# A nanobody against a Bacteroidia thioredoxin

This site on a Bacteroidia thioredoxin mixes oily side chains with acidic and basic ones across loops, strands and helices. A binder has to cover the nonpolar surface without stranding a charge away from water. All structures and binding outcomes here come from computer prediction, not measurement.

The target: MSKRFYRIVKSGRPILVDFYADWCIPCRLMPPVLKEVKVQYKEKVRIIKVNVDHYPDIATRYHIHNIPAVLLFHDGKIKWSGVGVQKLTDISIALKEILI

The starting nanobody: QVQLQESGGGLVQPGGSLRLSCAASGSISRFNSLGWYRQDPGKGRELVALISSGGRADYAGSVKGRFTISRDNAKNTVYLEMSSLKPEDTAVYYCNATRERGFEHGPTFWGQGTQVTVSS

Computed backbone of the complex, before any changes:
């Protein structure tokens, strides 16, 4: 399962990663925002979720100490990160920087 | 296919207590997250409490210290113990269950709701 994560973030298009846990109330504010991002950007971005309790090695590797958190990858490299609840505008600015 | 049914709602005086139950038609042990939401007419659903499969729980600030979520896997039931009830707790309460699907959004299930009314 962890191998699949690394393959996805290296896949050549922007990847948004939503780090969450099953008990995390603020994390539940992220799915509606990410749905709007997917509506706006469609195939130009892929969105995945990582449960930090189920994938502690991934969370540790990227220094995810607080959730929710969002990482934006492009070609396996982190291009942007947001800690806490993110708004559509925050993510859109980050995506525009790499989709130019 | 899992069905969720809430019960235990009703009319209670301010300061009173209620226990809500959410019975599942199948095993709740396969859900990653179980929770309670509440909704006033014409408004969106507000998340009240969440509990993970490991038993870790969190609460909305407005109910912290007054509400307790729990799960009983043997009875396939989720509970919400409510105490020190206030008029602003008046709402329809919905049970929610979510299953993880790898790195993708998994299926989400909702109950039909149970009314809680806090009034004199």
């Amino acid at each position: 399962m962890s191998k699949r994560f690394y393959r996805i973030v290296k896949s050549g298009r922007p990847i948004l990663v939503d780090f969450y846990a099953d008990w995390c109330i603020p994390c539940r504010l992220m799915p509606p925002v990410l749905k709007e991002v997917k509506v706006q950007y469609k195939e130009k971005v892929r969105i995945i979720k990582v449960n930090v309790d189920h994938y502690p090695d991934i969370a540790t590797r990227y220094h995810i100490h607080n959730i929710p958190a969002v990482l934006l990858f492009h070609d396996g490299k982190i291009k942007w990160s947001g800690v806490g609840v993110q708004k559509l505008t925050d993510i859109s600015i980050a995506l525009k920087e790499i989709l130019i | 296919q899992v069905q969720l049914q809430e019960s235990g709602g009703g009319l209670v005086q301010p300061g009173g207590s209620l226990r809500l139950s959410c019975a599942a038609s199948g095993s709740i042990s396969r859900f990653n997250s179980l929770g309670w939401y509440r909704q006033d007419p014409g408004k969106g659903r507000e998340l009240v409490a969440l509990i993970s499969s490991g038993g870790r729980a969190d609460y909305a600030g407005s109910v912290k210290g007054r509400f307790t979520i729990s799960r009983d896997n043997a009875k396939n039931t989720v509970y919400l113990e409510m105490s020190s009830l206030k008029p602003e707790d008046t709402a329809v309460y919905y049970c929610n269950a979510t299953r993880e699907r790898g790195f993708e959004h998994g299926p989400t299930f909702w109950g039909q709701g149970t009314q809680v009314t806090v009034s004199s």

Numbering runs sequentially along each chain, without an antibody scheme. Each design is made from, and compared with, the best so far, called the working design. Swaps are always in the binder.

## CDR1 and the target's Asp22

Problem: Is N32S worth making if the goal is tighter predicted binding?

Solution: Likely yes; it is predicted to bind better and becomes the working design. The binder's Asn32 only grazes the target's Asp22 and His54, whereas Ser32 hydrogen-bonds to Asp22. The short hydroxyl seems well placed for that carboxylate, outweighing a lost hydrogen bond between the binder's Glu100 and the target's Tyr20.

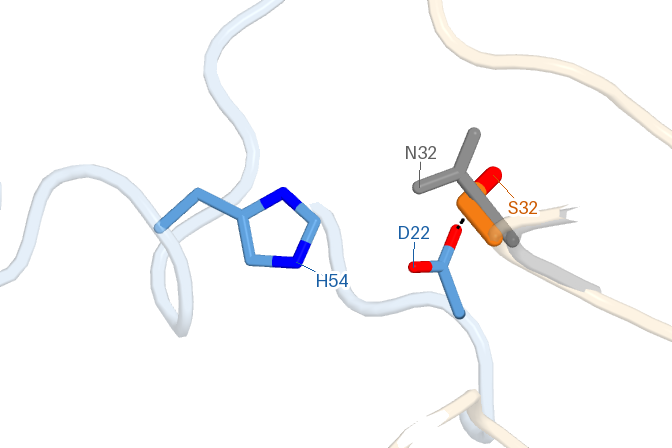
N32S beside Asp22 and His54, with the old side chain gray, the new one orange and target residues blue. Dashes in these pictures mark polar contacts in a single prediction; some don't hold up in repeat predictions, and the text doesn't count them.

## CDR2 and the loops around it

Problem: What do L50F, S53E and F103V together do to predicted affinity?

Solution: They reduce it sharply, and the design is dropped. In CDR2, Leu50 rests on the target's Trp23, Ile25 and Arg28, while Ser53 brushes its His54. In CDR3, Phe103 lies in a largely nonpolar target patch including Phe5, Ile48 and Val50. The variant finds no reliable placement. Valine may underfill that patch, but no single swap can be blamed.

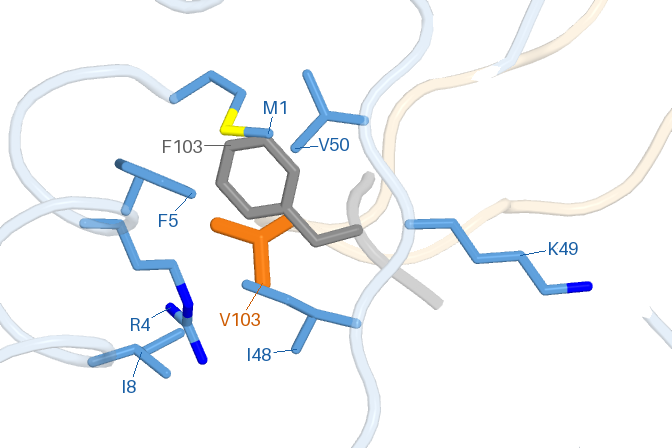
F103V among the target's Arg4, Phe5, Ile48 and Val50.

Problem: Could S32A, L50V and D58Y cost the binder some of its modelled grip?

Solution: Yes, much of it, so none is kept. Alanine lacks the hydroxyl that bonds to the target's Asp22, and valine has less reach than Leu50. Tyrosine adds bulk where CDR2's Asp58 meets the target's Ile25. Any of these could explain why the docking becomes uncertain.

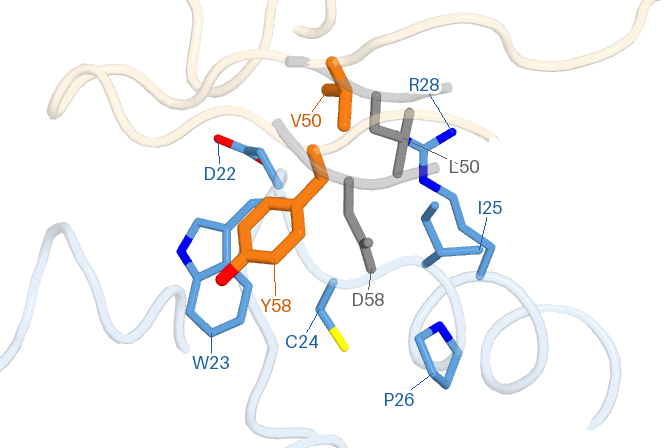
L50V and D58Y near the target's Trp23, Ile25 and Arg28.

Problem: With L50Q, D58R and G102S, is the binder predicted to hold on any differently?

Solution: Yes, it holds far worse, and the working design stands. Glutamine brings a polar amide to Leu50's nonpolar contact, and arginine reverses the charge beside the target's Ile25. Serine stiffens CDR3 where Gly102 skims the target's Lys49. No convincing complex emerges to separate these effects.

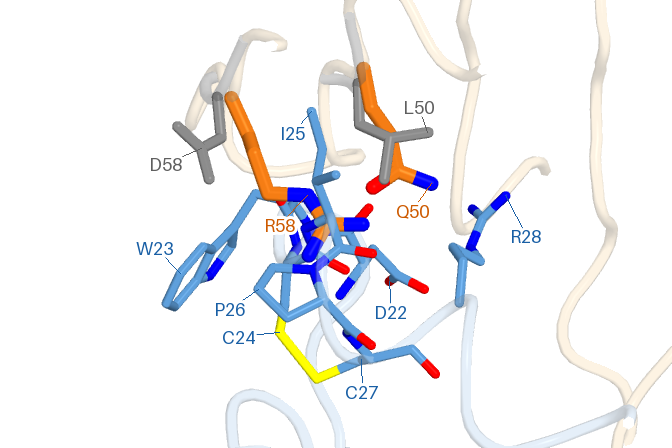
L50Q and D58R, overlaid on the earlier pose, near the target's Trp23, Ile25 and Arg28.

Problem: Would you expect S32L, S52D and Y59F to loosen the hold?

Solution: Yes, greatly in the prediction, and they are set aside. Leucine cannot make Ser32's hydrogen bond, and aspartate adds negative charge where CDR2's Ser52 touches the target's Asp22 and Trp23. The binder's Tyr59 hardly meets the target's Ile25, making it a less obvious suspect, but the variant's position is too uncertain to tell.

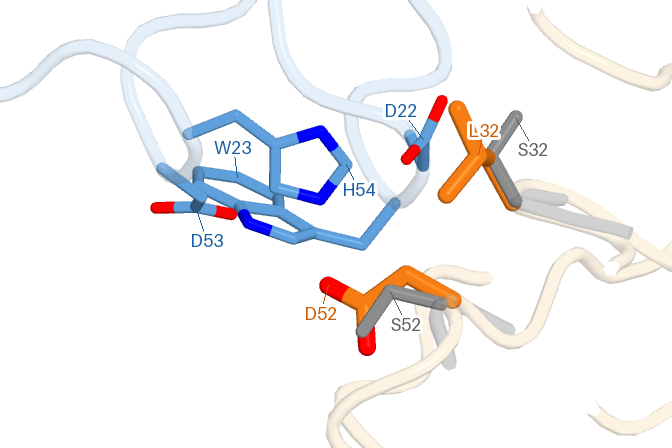
S32L and S52D, overlaid on the earlier pose, near the target's Asp22, Trp23 and His54.

Problem: Do R56F, T98Q and E100Y give the target a stronger predicted partner?

Solution: No, a far weaker one, which is discarded. CDR2's Arg56 lies against the target's Trp23. In CDR3, Thr98 grazes the target's Arg28 and Glu100 hydrogen-bonds to its Asn51 and His54. Replacing that carboxylate with a ring may break these bonds, although the model offers no dependable complex to check.

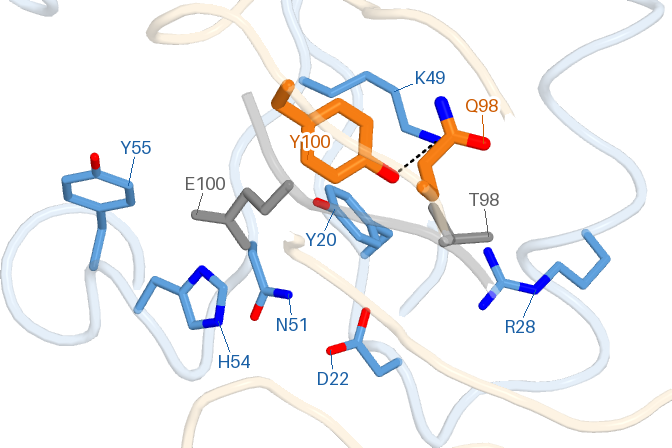
E100Y and T98Q near the target's Arg28, Asn51 and His54.

Problem: Going by the prediction, is L50N alone worth making?

Solution: No, it is expected to bind far worse, so Leu50 stays. Leucine covers the target's Trp23, Ile25 and Arg28, while with asparagine the binder has no settled position. The two side chains are similar in size, which suggests that this spot needs nonpolar surface.

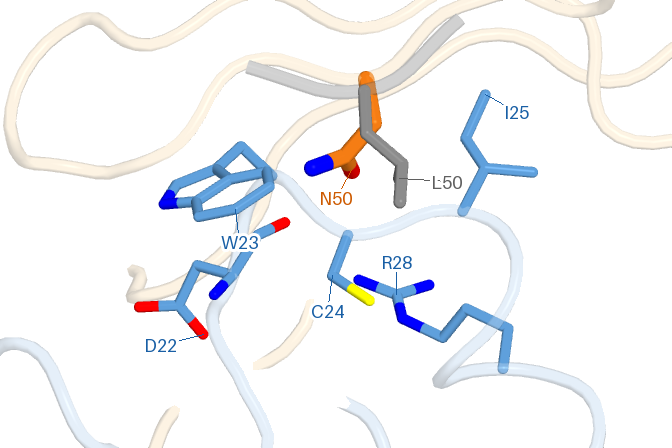
L50N, overlaid on the earlier pose, beside the target's Trp23, Ile25 and Arg28.

## CDR3 beside the target's Pro31

Problem: What does H105Y do to computed affinity?

Solution: It leaves it about the same, and His105 is retained. The binder's histidine just reaches the target's Pro31 and Lys49, whereas tyrosine settles against both. Aromatic rings often pair well with proline and the lysine chain, but here the extra contact brings no clear gain.

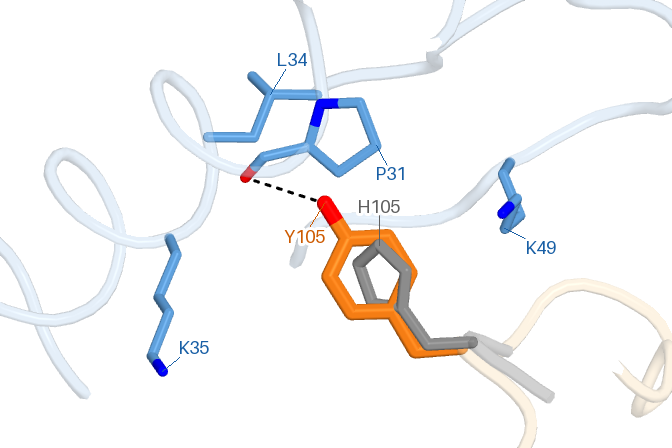
H105Y beside the target's Pro31 and Lys49.

## CDR2 and the target's Trp23 loop

Problem: Could S52D by itself cost the binder some predicted grip?

Solution: Yes, a great deal, and it is not adopted. Ser52 sits against the target's Asp22 and Trp23, and with aspartate there the model cannot place the binder reliably. Repulsion from the target's Asp22 and Asp53 is a plausible cause, at least in this version of CDR2.

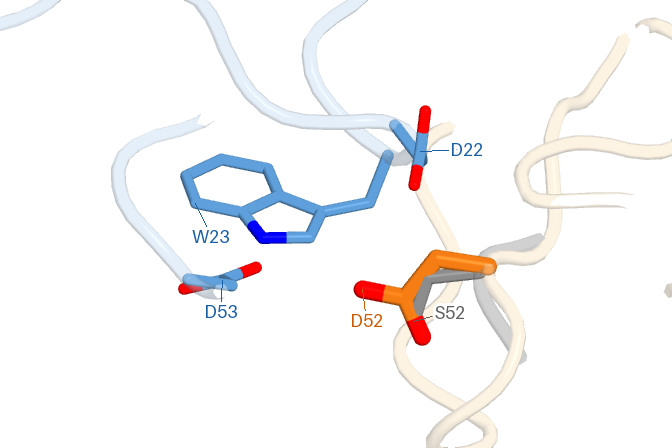
S52D, overlaid on the earlier pose, near the target's Asp22, Trp23 and Asp53.

Problem: With S29T, S52D and D58G together, does the modelled hold change?

Solution: Yes, it becomes far stronger, and all three swaps enter the working design. CDR1's position 29 makes no lasting contact as serine or threonine. The binder's Asp52 stays against the target's Asp22, gives up serine's contact with Trp23, and sits near the like-charged Asp53. Its Gly58 only brushes the target's Trp23 and Ile25, where Asp58 lay against Ile25.

These contacts do not explain the gain. Removing Asp58 may offset the new charge or let CDR2 relax, but neither D58G nor S29T is tested alone. Evidently the effect of S52D depends on the swaps that accompany it.

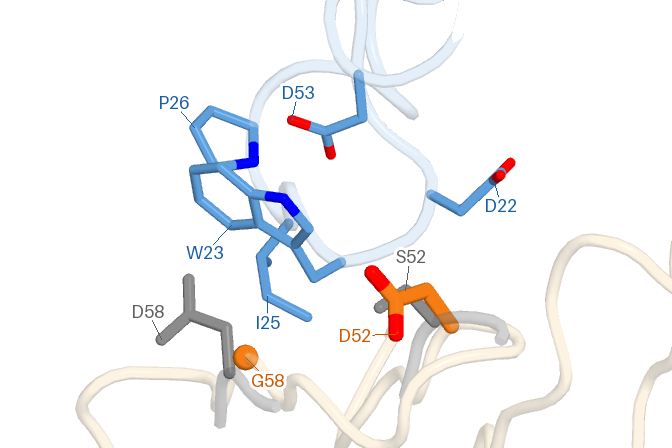
S52D and D58G near the target's Asp22, Trp23, Ile25 and Asp53.

## CDR3 and the patch around the target's Phe5

Problem: Would you expect F103Q to loosen the hold?

Solution: Yes, the predicted hold is far looser, so Phe103 stays. Its ring nestles among the target's Arg4, Phe5, Ile48, Val50, Tyr55 and Ile58, and its backbone hydrogen-bonds to that of the target's Lys49. Glutamine merely skims Arg4, Ile48 and Lys49.

The binder's Ser32 and Glu100 also lose their hydrogen bonds, and a new salt bridge from its Arg56 to the target's Asp53 does not compensate. The ring appears to anchor much of the interface.

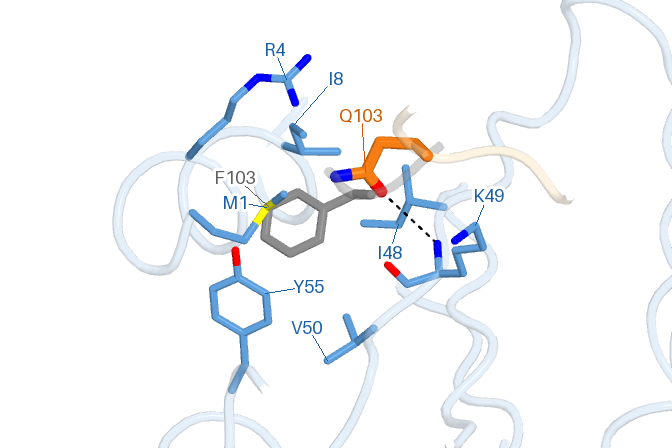
F103Q among the target's Arg4, Ile48, Lys49 and Val50.

Problem: Does G102L give the target a stronger partner in the model?

Solution: No, a weaker one, and Gly102 is kept. Glycine scarcely meets the target's Lys49, while leucine leans on its Met1 and Arg4. Added contact does not help, perhaps because glycine's flexibility lets the loop seat the neighbouring Phe103.

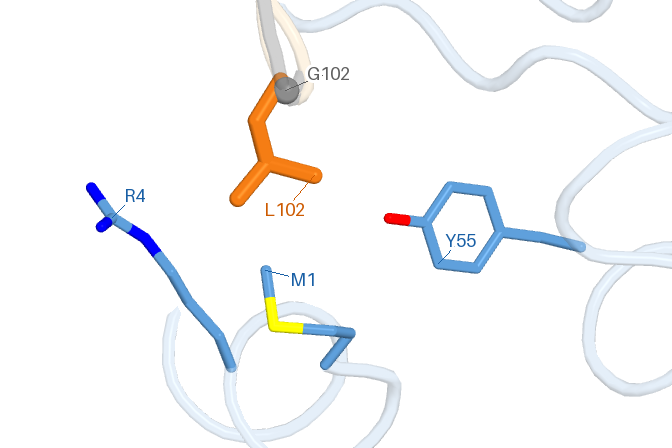
G102L near the target's Met1, Arg4 and Tyr55.

## CDR1 and CDR2 around the target's Asp22 and Arg28

Problem: Are S32K, R56K and G58W together worth making for tighter predicted binding?

Solution: No, binding is expected to be far worse, and none carries forward. Lysine could in principle pair with the target's Asp22, but it is much longer than Ser32. Lys56 lacks arginine's flat group for lying on the target's Trp23, and Trp58 may crowd the loop. With no trustworthy complex, the cause remains open.

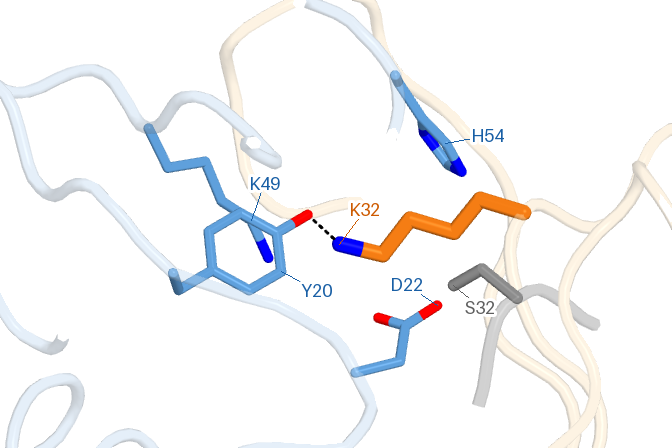
S32K near the target's Tyr20, Asp22 and His54.

Problem: What does S33M do to predicted affinity?

Solution: It reduces it greatly, so Ser33 remains. This CDR1 serine hydrogen-bonds to the target's Arg28 and to the backbone of its Asp22. Methionine keeps a backbone hydrogen bond with Asp22 and presses on the target's Tyr20 and Arg28, but loses the bond to Arg28. The binder's Glu100 also lets go of the target's Asn51. A small hydroxyl seems to suit this polar spot better than a long, oily chain.

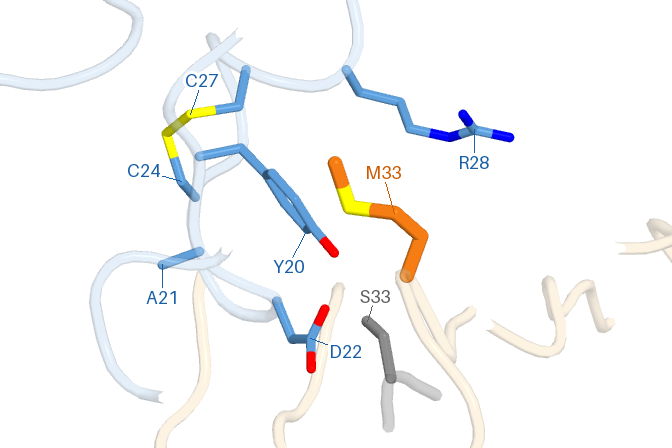
S33M among the target's Tyr20, Asp22 and Arg28.

Problem: Could L50V, D52L and G58D cost the binder some computed grip?

Solution: Yes, it loosens severely, and the working design is unchanged. Valine shortens Leu50, leucine puts a nonpolar group against the target's Asp22, and aspartate returns to position 58 beside its Ile25. The docking becomes unreliable, and the swaps cannot be judged separately.

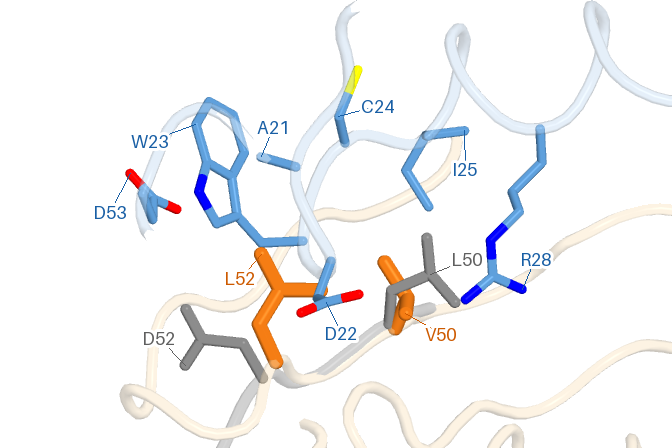
L50V and D52L, overlaid on the earlier pose, near the target's Asp22, Trp23 and Ile25.

## The binder's Glu100 and its surroundings

Problem: With L50R, R56S and E100R, is the hold predicted to differ?

Solution: Yes, it is far weaker, and the design is dropped. Arg50 would bring positive charge toward the target's Arg28, and Ser56 would offer its Trp23 less cover. Arg100 replaces the carboxylate that bonds to the target's Asn51 and His54. All are plausible costs, though the model settles on no clear arrangement.

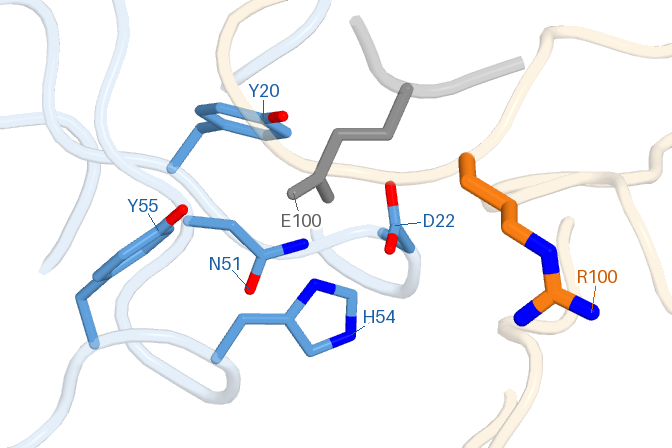
E100R, overlaid on the earlier pose, near the target's Asp22, Asn51 and His54.

Problem: Would you expect E100R alone to loosen the hold?

Solution: Yes, it is predicted to loosen, so Glu100 stays. Glutamate sits near the target's like-charged Asp22, yet hydrogen-bonds to its Asn51 and His54. Arginine gives up those bonds, lies on the target's Tyr20 and meets another like charge in Lys49. The binder's Ser32 also loses its bond to Asp22. The hydrogen bonds appear to be worth more than escaping the nearby acid.

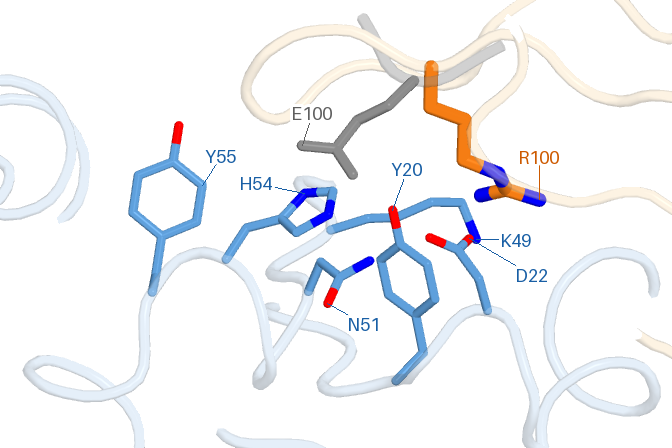
E100R among the target's Tyr20, Asp22, Lys49, Asn51 and His54.

## The whole interface

The best design carries S29T, N32S, S52D and D58G. It is predicted to bind far better than the starting nanobody, with a confidently modelled interface.

Its sequence: QVQLQESGGGLVQPGGSLRLSCAASGSITRFSSLGWYRQDPGKGRELVALIDSGGRAGYAGSVKGRFTISRDNAKNTVYLEMSSLKPEDTAVYYCNATRERGFEHGPTFWGQGTQVTVSS

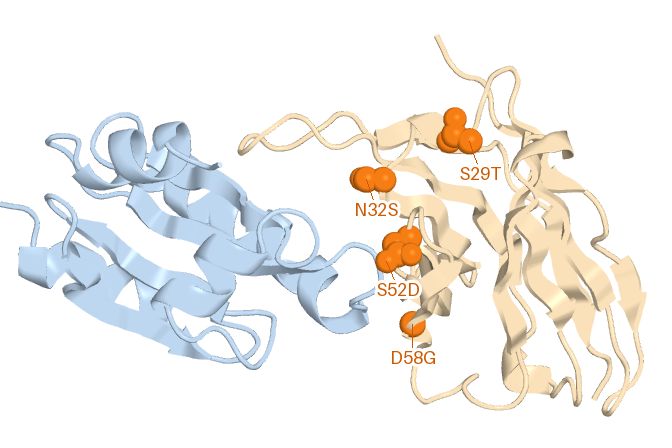
The final complex, with the target pale blue, the binder pale orange and side chains that differ from the start as orange spheres.

The predictions favor two nonpolar anchors on the binder: an aromatic Phe103 in the patch around the target's Phe5, Ile48 and Val50, and Leu50 against its Trp23, Ile25 and Arg28. Between them, they favor small hydroxyls at binder positions 32 and 33, facing the target's Asp22 and Arg28, and glutamate at 100 for its Asn51 and His54.

The modelled interface also uses the binder's Tyr37 and Leu47 at the target's Arg28, Arg56 on its Trp23, and a salt bridge from Glu104 to its Arg4, though none is tested alone. The binder's Asp52 is favored only in company with Gly58 and Thr29.

The predictions argue against polar amides at either anchor, bulk at binder positions 33 or 102, and charge reversal at 100. Extra contact alone is not enough to raise predicted affinity for this target.